# Substitutions in a minibinder against a YbgC/FadM family thioesterase

The target was a bacterial acyl-CoA thioesterase of the YbgC/FadM family.

Target sequence: MTAAIQFPASSSWYRHYVSYGETDTMGVLYYAEYLHIFERARSFFIREHGMSYAEVERRGIILPVREAQCRYRVPVRFDDEILVHVGITRWNRASMLFGYEVMNHDRTVLHATGMTEHAAVDATGRPVRVPDWLRELFA

Starting minibinder sequence: HLTVSSIETFETVEPNGSRRAEKVIQVNGGTLIVVLELEVDENGEKEFTLNLRADDGISYDDAIEVLDRLEELLEIIEDALQ

Predicted structure:
């Protein structure tokens, strides 16, 4: 049994309604669509903290993805309302990790868990230390 | 968008039914690695994992687009793992 993700107090819950376009012919959410939903959850999280990816980039920090992982447990179906628990689970010197838990609307079923690691780079693509202002914003 | 120039596939199958398929994908922005894993535990319970790793010059959206273009192959592997 996989250990539960330890989310910080700053984590967010992103609500998503699964559409037909996200499902296969059986009404089951495509495996790759979870990764798109994670991106939407990250964008929601960042905006809740008062900033957008565009603003982070304007401040000189680009956050490309280095790794994404999804562990699938219980299929999500068309027309499901899901809740994605999203937050930063680890700060490294030059990267940060987001954690994700995909739950049903009542938070009684764990559909999937995930992780994305994002490198901090400057506008030229060179690795940089995650700046303190970014750490403080999402702390 | 990314142009795929090559794909190498590596697969392993364990006696307990656990399986791993790794795809090393060369694109115009670098390398993508997609790993599909089926783990079967002592109780016969299955856990399916997808892992995507990308060179820093490859955006998240671009990496997923490549994954979407592999959808049929992923479905075939998934079906075989069922």
């Amino acid at each position: 049994m996989t250990a539960a993700i330890q989310f910080p107090a700053s984590s967010s819950w992103y609500r998503h309604y699964v559409s037909y376009g996200e499902t296969d012919t059986m009404g089951v959410l495509y495996y790759a669509e979870y990764l798109h939903i994670f991106e939407r959850a990250r964008s929601f999280f960042i905006r809740e903290h008062g900033m957008s990816y565009a603003e982070v980039e304007r401040r000189g920090i680009i956050l490309p993805v280095r790794e994404a992982q999804c562990r699938y447990r219980v299929p999500v179906r068309f027309d499901d309302e899901i809740l994605v628990h999203v937050g930063i689970t680890r700060w490294n010197r030059a990267s940060m990790l987001f954690g994700y838990e995909v739950m049903n609307h009542d938070r009684t079923v764990l559909h999937a868990t995930g992780m994305t690691e994002h490198a901090a780079v400057d506008a030229t693509g060179r690795p940089v230390r995650v700046p303190d202002w970014l750490r403080e914003l999402f702390a | 968008h990314l142009t795929v120039s090559s794909i190498e596939t590596f697969e392993t199958v364990e006696p307990n039914g656990s399986r791993r398929a790794e795809k090393v994908i060369q694109v115009n922005g670098g390398t993508l690695i997609v790993v599909l894993e089926l783990e079967v535990d002592e109780n016969g319970e299955k856990e399916f994992t997808l892992n995507l790793r990308a060179d820093d010059g490859i955006s998240y959206d671009d990496a997923i687009e490549v994954l979407d273009r592999l959808e049929e192959l992923l479905e075939i592997i998934e079906d075989a793992l069922q």

All structures and binding outcomes described here came from computation, not from experimental measurement.

## The end of strand 4, its adjoining loop and helix 2

A54W, in strand 4 of the binder, improved predicted binding over the starting design. Alanine had offered only a backbone hydrogen bond to target R66. Tryptophan kept that bond, added one to the backbone of target V65, and lay against target V65, R66, E67 and A68. Its broad ring probably covered surface that a methyl group could not reach, outweighing the loss of packing between binder N51 and target E67. This mutant became the incumbent, the best design so far and the basis for further substitutions.

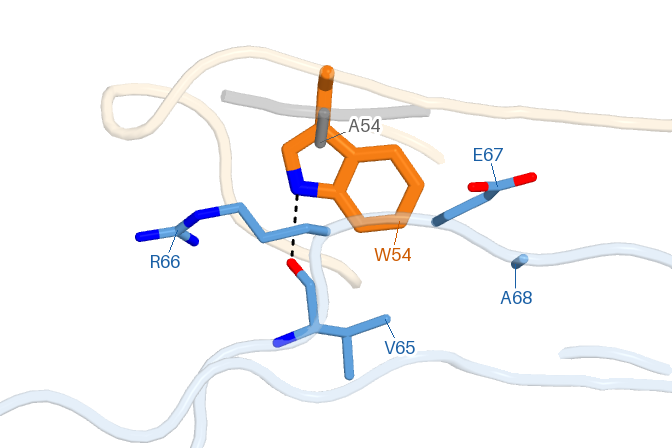
A54W with target V65, R66, E67 and A68, showing the old side chain in gray, the new one in orange and target residues in blue. Only one of the repeated predictions is pictured each time, with dashes for its possible hydrogen bonds; only those that persist from model to model count as bonds in the text.

L74A, in binder helix 2, left predicted binding essentially unchanged. Both leucine and alanine contacted target Y31, suggesting that the larger side chain offered no net advantage in this setting. The incumbent was retained.

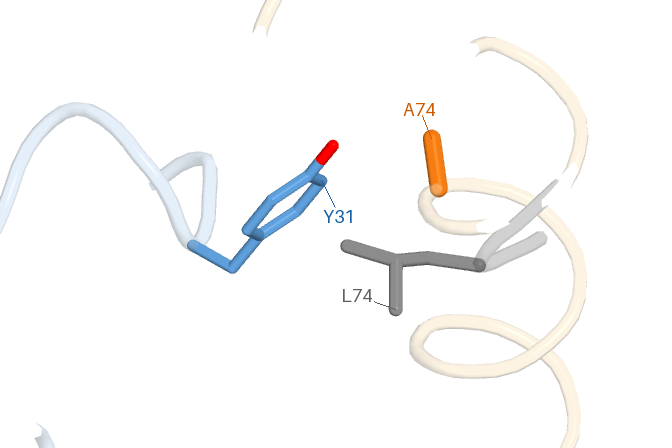
L74A beside target Y31.

The loop substitution D56Q also made little difference to predicted binding. Aspartate had rested against target R66 and formed a salt bridge with it, whereas neutral glutamine only grazed it. The charge pair therefore seemed to contribute little, and the substitution was not kept.

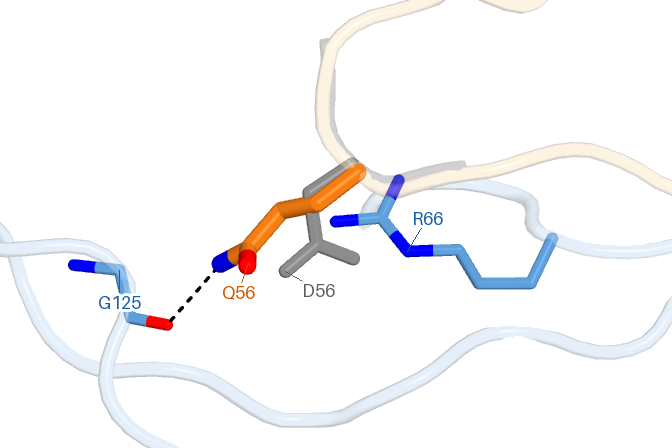
D56Q with target R66 and G125.

With D56L+E71Y, predicted binding was again about the same. Leucine exchanged the salt bridge for packing against target P64, R66 and A119. In helix 2, binder E71 had leaned on target Y30, which the tyrosine hardly reached, and binder Y60 lost contact with target T116. Gains and losses may have cancelled, and neither substitution was carried forward.

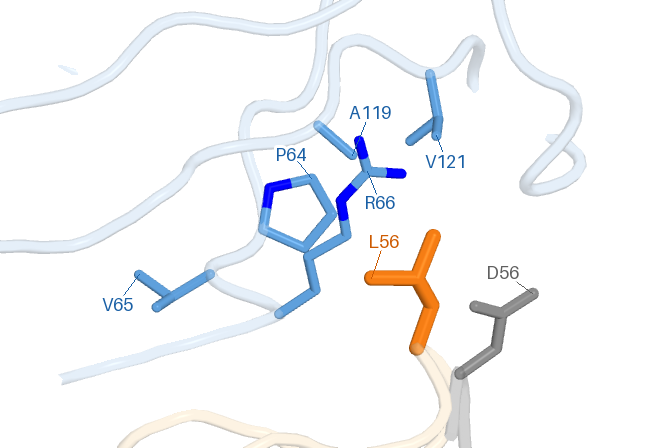
D56L with target P64, V65, R66, A119 and V121.

## Strand 4 and the neighboring helices

L50K, in strand 4, made predicted binding far weaker. Lysine preserved both the backbone hydrogen bond to target C70 and the contact with target Y72. Elsewhere, however, binder D56 lost its salt bridge to target R66, and binder Y60 and L67 lost contact with target T116 and A32, respectively. A plausible explanation was that a charge among nonpolar and aromatic side chains was costly to bury and disturbed the wider interface. The incumbent kept L50.

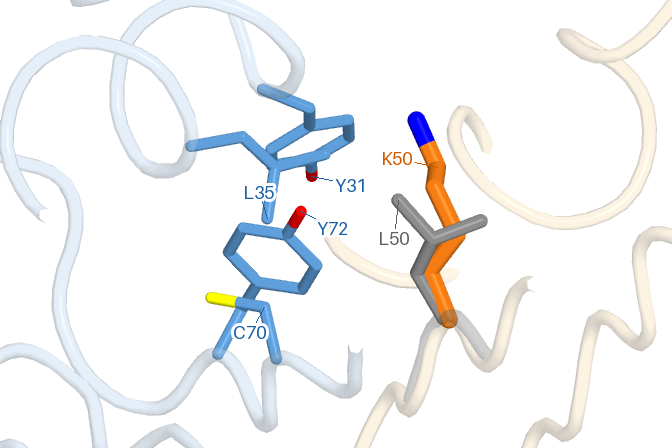
L50K with target Y31, L35, C70 and Y72.

Predicted binding was stronger for F48V+D68A, although contacts at both positions stayed the same. In strand 4, valine touched target Y72 and hydrogen-bonded to its backbone, as phenylalanine had; in helix 1, alanine and aspartate alike only brushed target A32. The gains lay elsewhere: binder E47 formed a hydrogen bond to target T2, binder I64 met target A32, and binder L81 met target Y72. Smaller side chains may have let the helices settle closer, but neither substitution could be credited alone. Both joined A54W in the new incumbent.

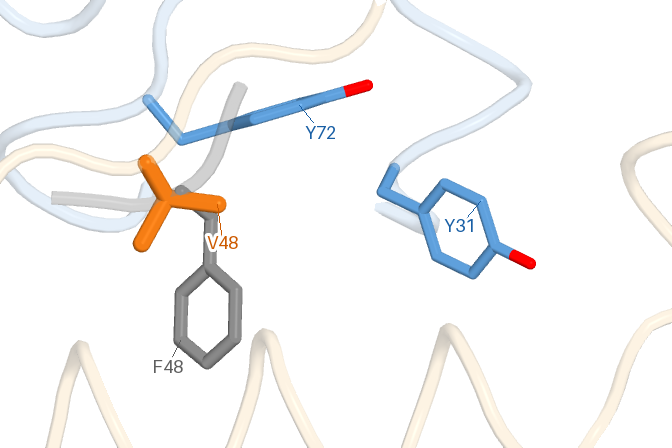
F48V with target Y31 and Y72.

L74K produced no appreciable change in predicted binding. Lysine maintained the contact with target Y31 and also reached target Y30. In contrast to position 50, this site tolerated a charge, perhaps because the amino group could stay in solvent while the hydrocarbon stem lay along the rings. The incumbent stayed as it was.

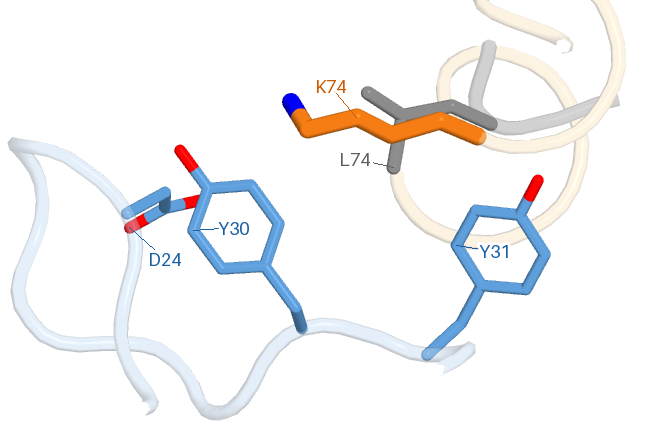
L74K with target D24, Y30 and Y31.

L52Q+R69Q reduced predicted binding. Binder position 52, in strand 4, kept its backbone hydrogen bond to target A68, while binder position 69, in helix 1, had no persistent target contact before or after. Packing was lost between binder L50 and target Y72, binder Y60 and target R42, and binder I64 and target A32. A polar amide in the pairing strand was the likelier cause, although an indirect effect of R69Q could not be excluded. The mutant was set aside.

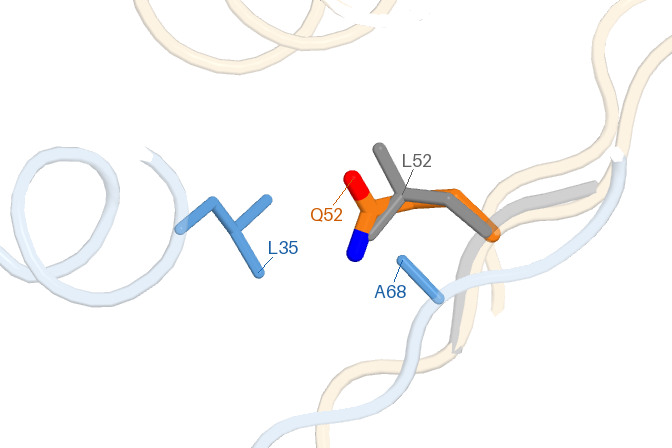
L52Q with target L35 and A68.

Y60M, in helix 1, weakened predicted binding. Tyrosine had hydrogen-bonded to the backbone of target L35 and contacted target L35, E39, R42, V65 and T116. Methionine retained only the packing with L35 and V65, and binder I64 parted from target A32. A flexible nonpolar chain apparently could not replace the ring and its hydroxyl group, so Y60 remained.

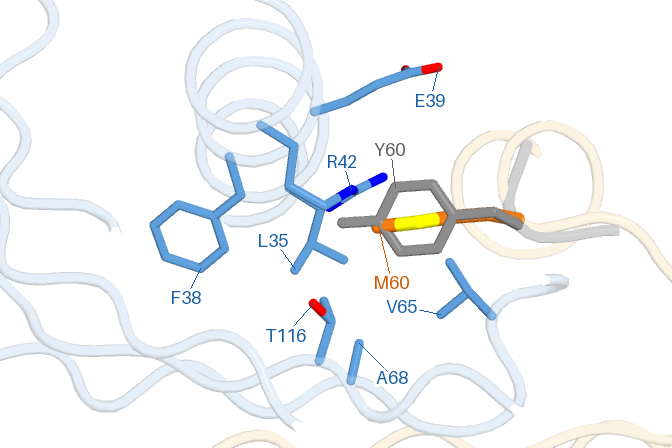
Y60M with target L35, F38, E39, R42, V65, A68 and T116.

For W54H+I64V, predicted binding was weaker than for the incumbent. Histidine preserved the backbone pairing with target R66 but lost tryptophan's hydrogen bond to target V65 and its packing from V65 to A68. In helix 1, the shorter valine still touched target L35 and H36 but no longer A32. The salt bridge from binder D56 also disappeared. A new backbone hydrogen bond from binder I58 to target V65 and a contact from binder L67 to target L35 did not compensate. Either reduction in size could have contributed, and neither was adopted.

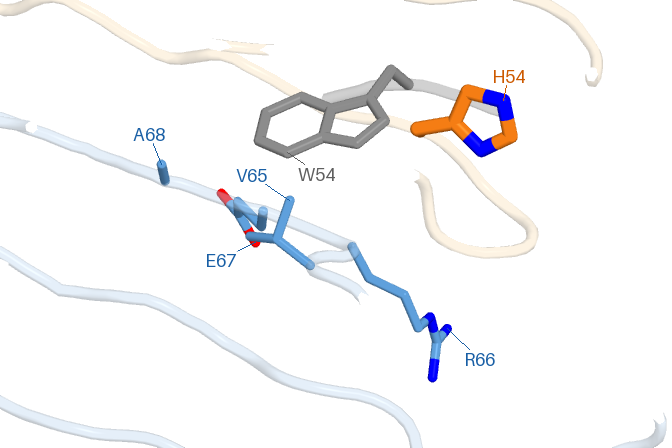
W54H with target V65, R66, E67 and A68.

## The Y30–Y31 patch of the target and the two ends of strand 4

L74A, now made in an incumbent carrying F48V+D68A, improved predicted binding. Where leucine had contacted only target Y31, alanine contacted both Y30 and Y31. The backbone of binder A68 gained a hydrogen bond to target Y30 and binder L73 came against target Y31, although binder N51 lost its hydrogen bond to target E67. The small residue probably let helix 2 approach the tyrosines more closely. Because the same substitution had been neutral earlier, its benefit appeared to depend on F48V, D68A or both. This mutant became the incumbent.

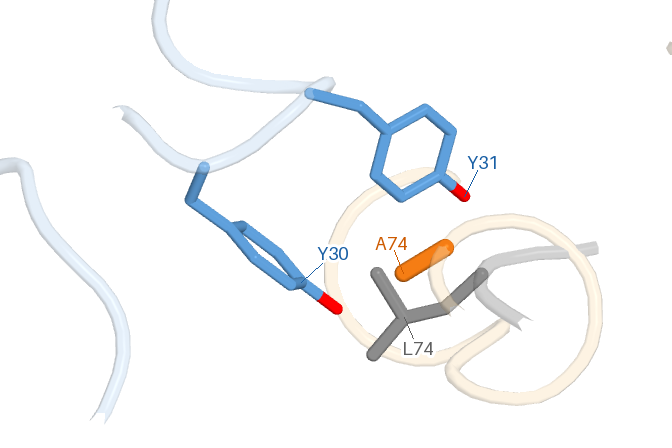
L74A with target Y30 and Y31.

Predicted binding was reduced by W54R+A74T. Arginine kept the hydrogen bonds to target V65 and R66 but not the ring's packing, and threonine lost target Y30 and scarcely met Y31. Binder L52 also separated from target L35, and binder D56 from target R66. New contacts from binder V48, T49 and Y60 to target Y72, R71 and A68, respectively, were not enough to offset this. The result was consistent with a need for ring packing at position 54, but the branched threonine may also have been responsible. Both substitutions were dropped.

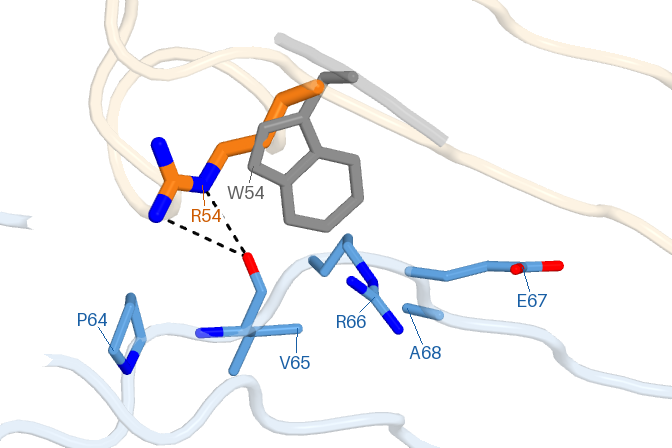
W54R with target P64, V65, R66, E67 and A68.

E45V, early in strand 4, left predicted binding effectively unchanged. Neither glutamate nor valine engaged the target consistently, and a new hydrogen bond from binder T49 to target R71 brought no evident benefit. The incumbent kept E45.

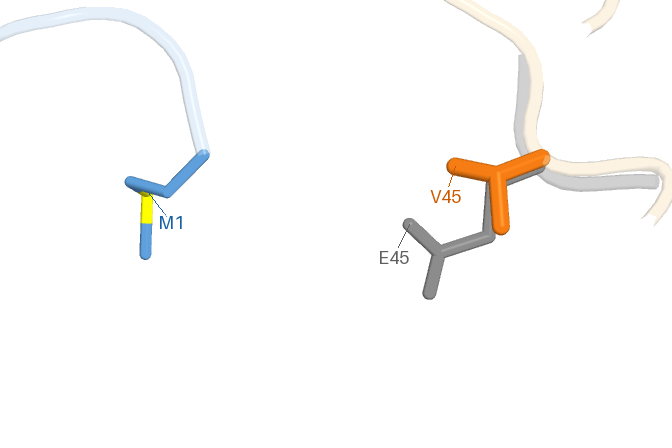
E45V with target M1.

## The helix junction and helix 2

The L67Y+I77V mutant showed weaker predicted binding. In helix 1, leucine had contacted target Y31 and A32 and hydrogen-bonded to Y31 through its backbone. Tyrosine lost that bond but kept the packing, reached target L35 and hydrogen-bonded to target Y72. In helix 2, valine touched target Y31 and Y72, as isoleucine had. Binder V48 gained contact with target Y72 while binder L50 lost it, and binder E47 lost its bond to target T2. The bulkier tyrosine may have rearranged an already filled region, though its effect was not separated from that of I77V. Neither was retained.

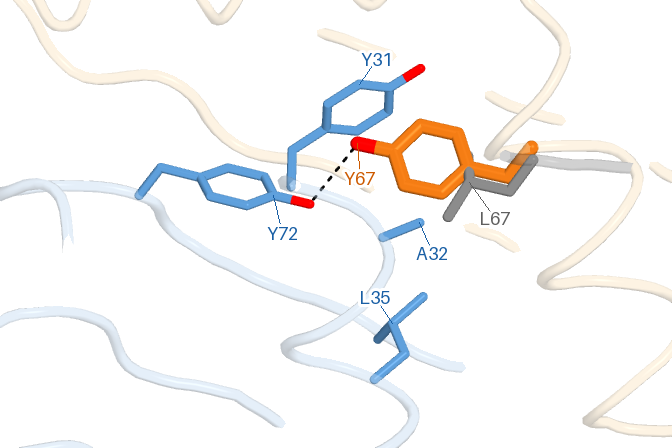
L67Y with target Y31, A32, L35 and Y72.

L70W, in the loop between the binder helices, reduced predicted binding. Both residues made the same backbone hydrogen bond to target Y31, so the contacts did not explain the result. The incumbent kept its leucine.

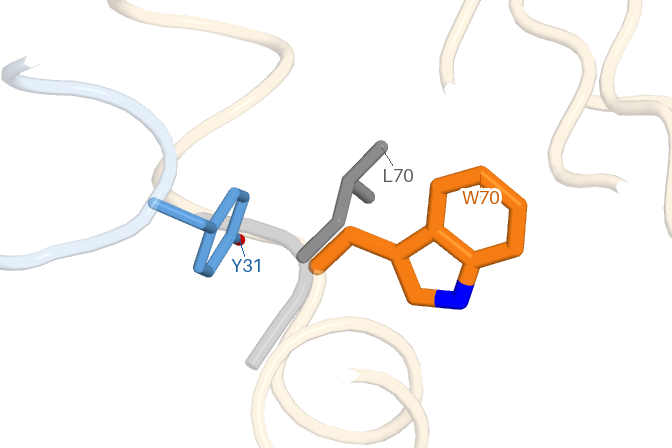
L70W beside target Y31.

With E78R, in helix 2, predicted binding was about unchanged. Glutamate had placed a negative charge near target D24, and arginine turned that pairing into a salt bridge. Such pairs often yield little when water screens them, which may have been the case here. The substitution was not carried forward.

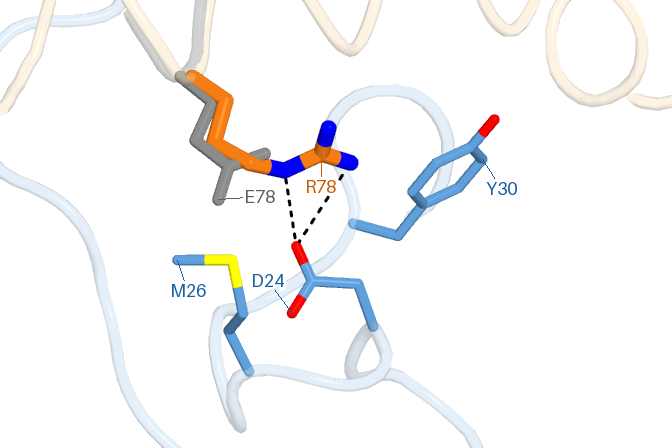
E78R with target D24, M26 and Y30.

## The interface as a whole

The best design overall was F48V+A54W+D68A+L74A. Its predicted binding was far stronger than that of the starting design, and its interface was modelled with confidence.

Final minibinder sequence: HLTVSSIETFETVEPNGSRRAEKVIQVNGGTLIVVLELEVDENGEKEVTLNLRWDDGISYDDAIEVLARLEELAEIIEDALQ

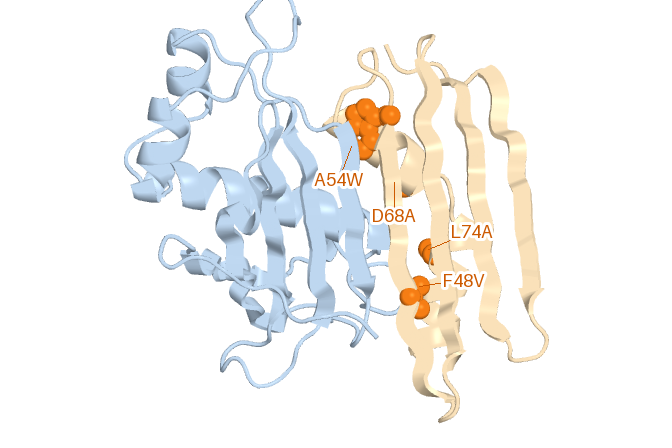
The final complex, with the target in pale blue, the binder in pale orange and side chains that differ from the start as orange spheres.

The predictions favored a binder strand paired with the target backbone, joining binder positions 48, 50, 52 and 54 to target Y72, C70, A68 and R66. That pairing survived even in mutants with weaker predicted binding, so the side chains also mattered. Tryptophan was preferred at position 54, where it covered target V65 to A68, and leucine at position 50 and probably at 52. In helix 1, the predictions favored tyrosine at position 60, which combined broad packing with a hydrogen bond to target L35. Aliphatic binder I64 and L67 also appeared to suit the target helix from Y31 to H36, although each was varied only alongside another substitution.

Around target Y30, Y31 and Y72, the models favored nonpolar contacts from binder L73, I77 and L81, together with small residues nearby: valine at binder position 48 and alanine at 68 as a pair, and alanine at 74 once those were present. Salt bridges from binder positions 56 and 78 made little predicted difference. The predictions argued most strongly against lysine at position 50, and also against methionine at 60 and tryptophan at 70. Less directly, they disfavored a polar residue at 52 and exchanging the tryptophan at 54 for histidine or arginine.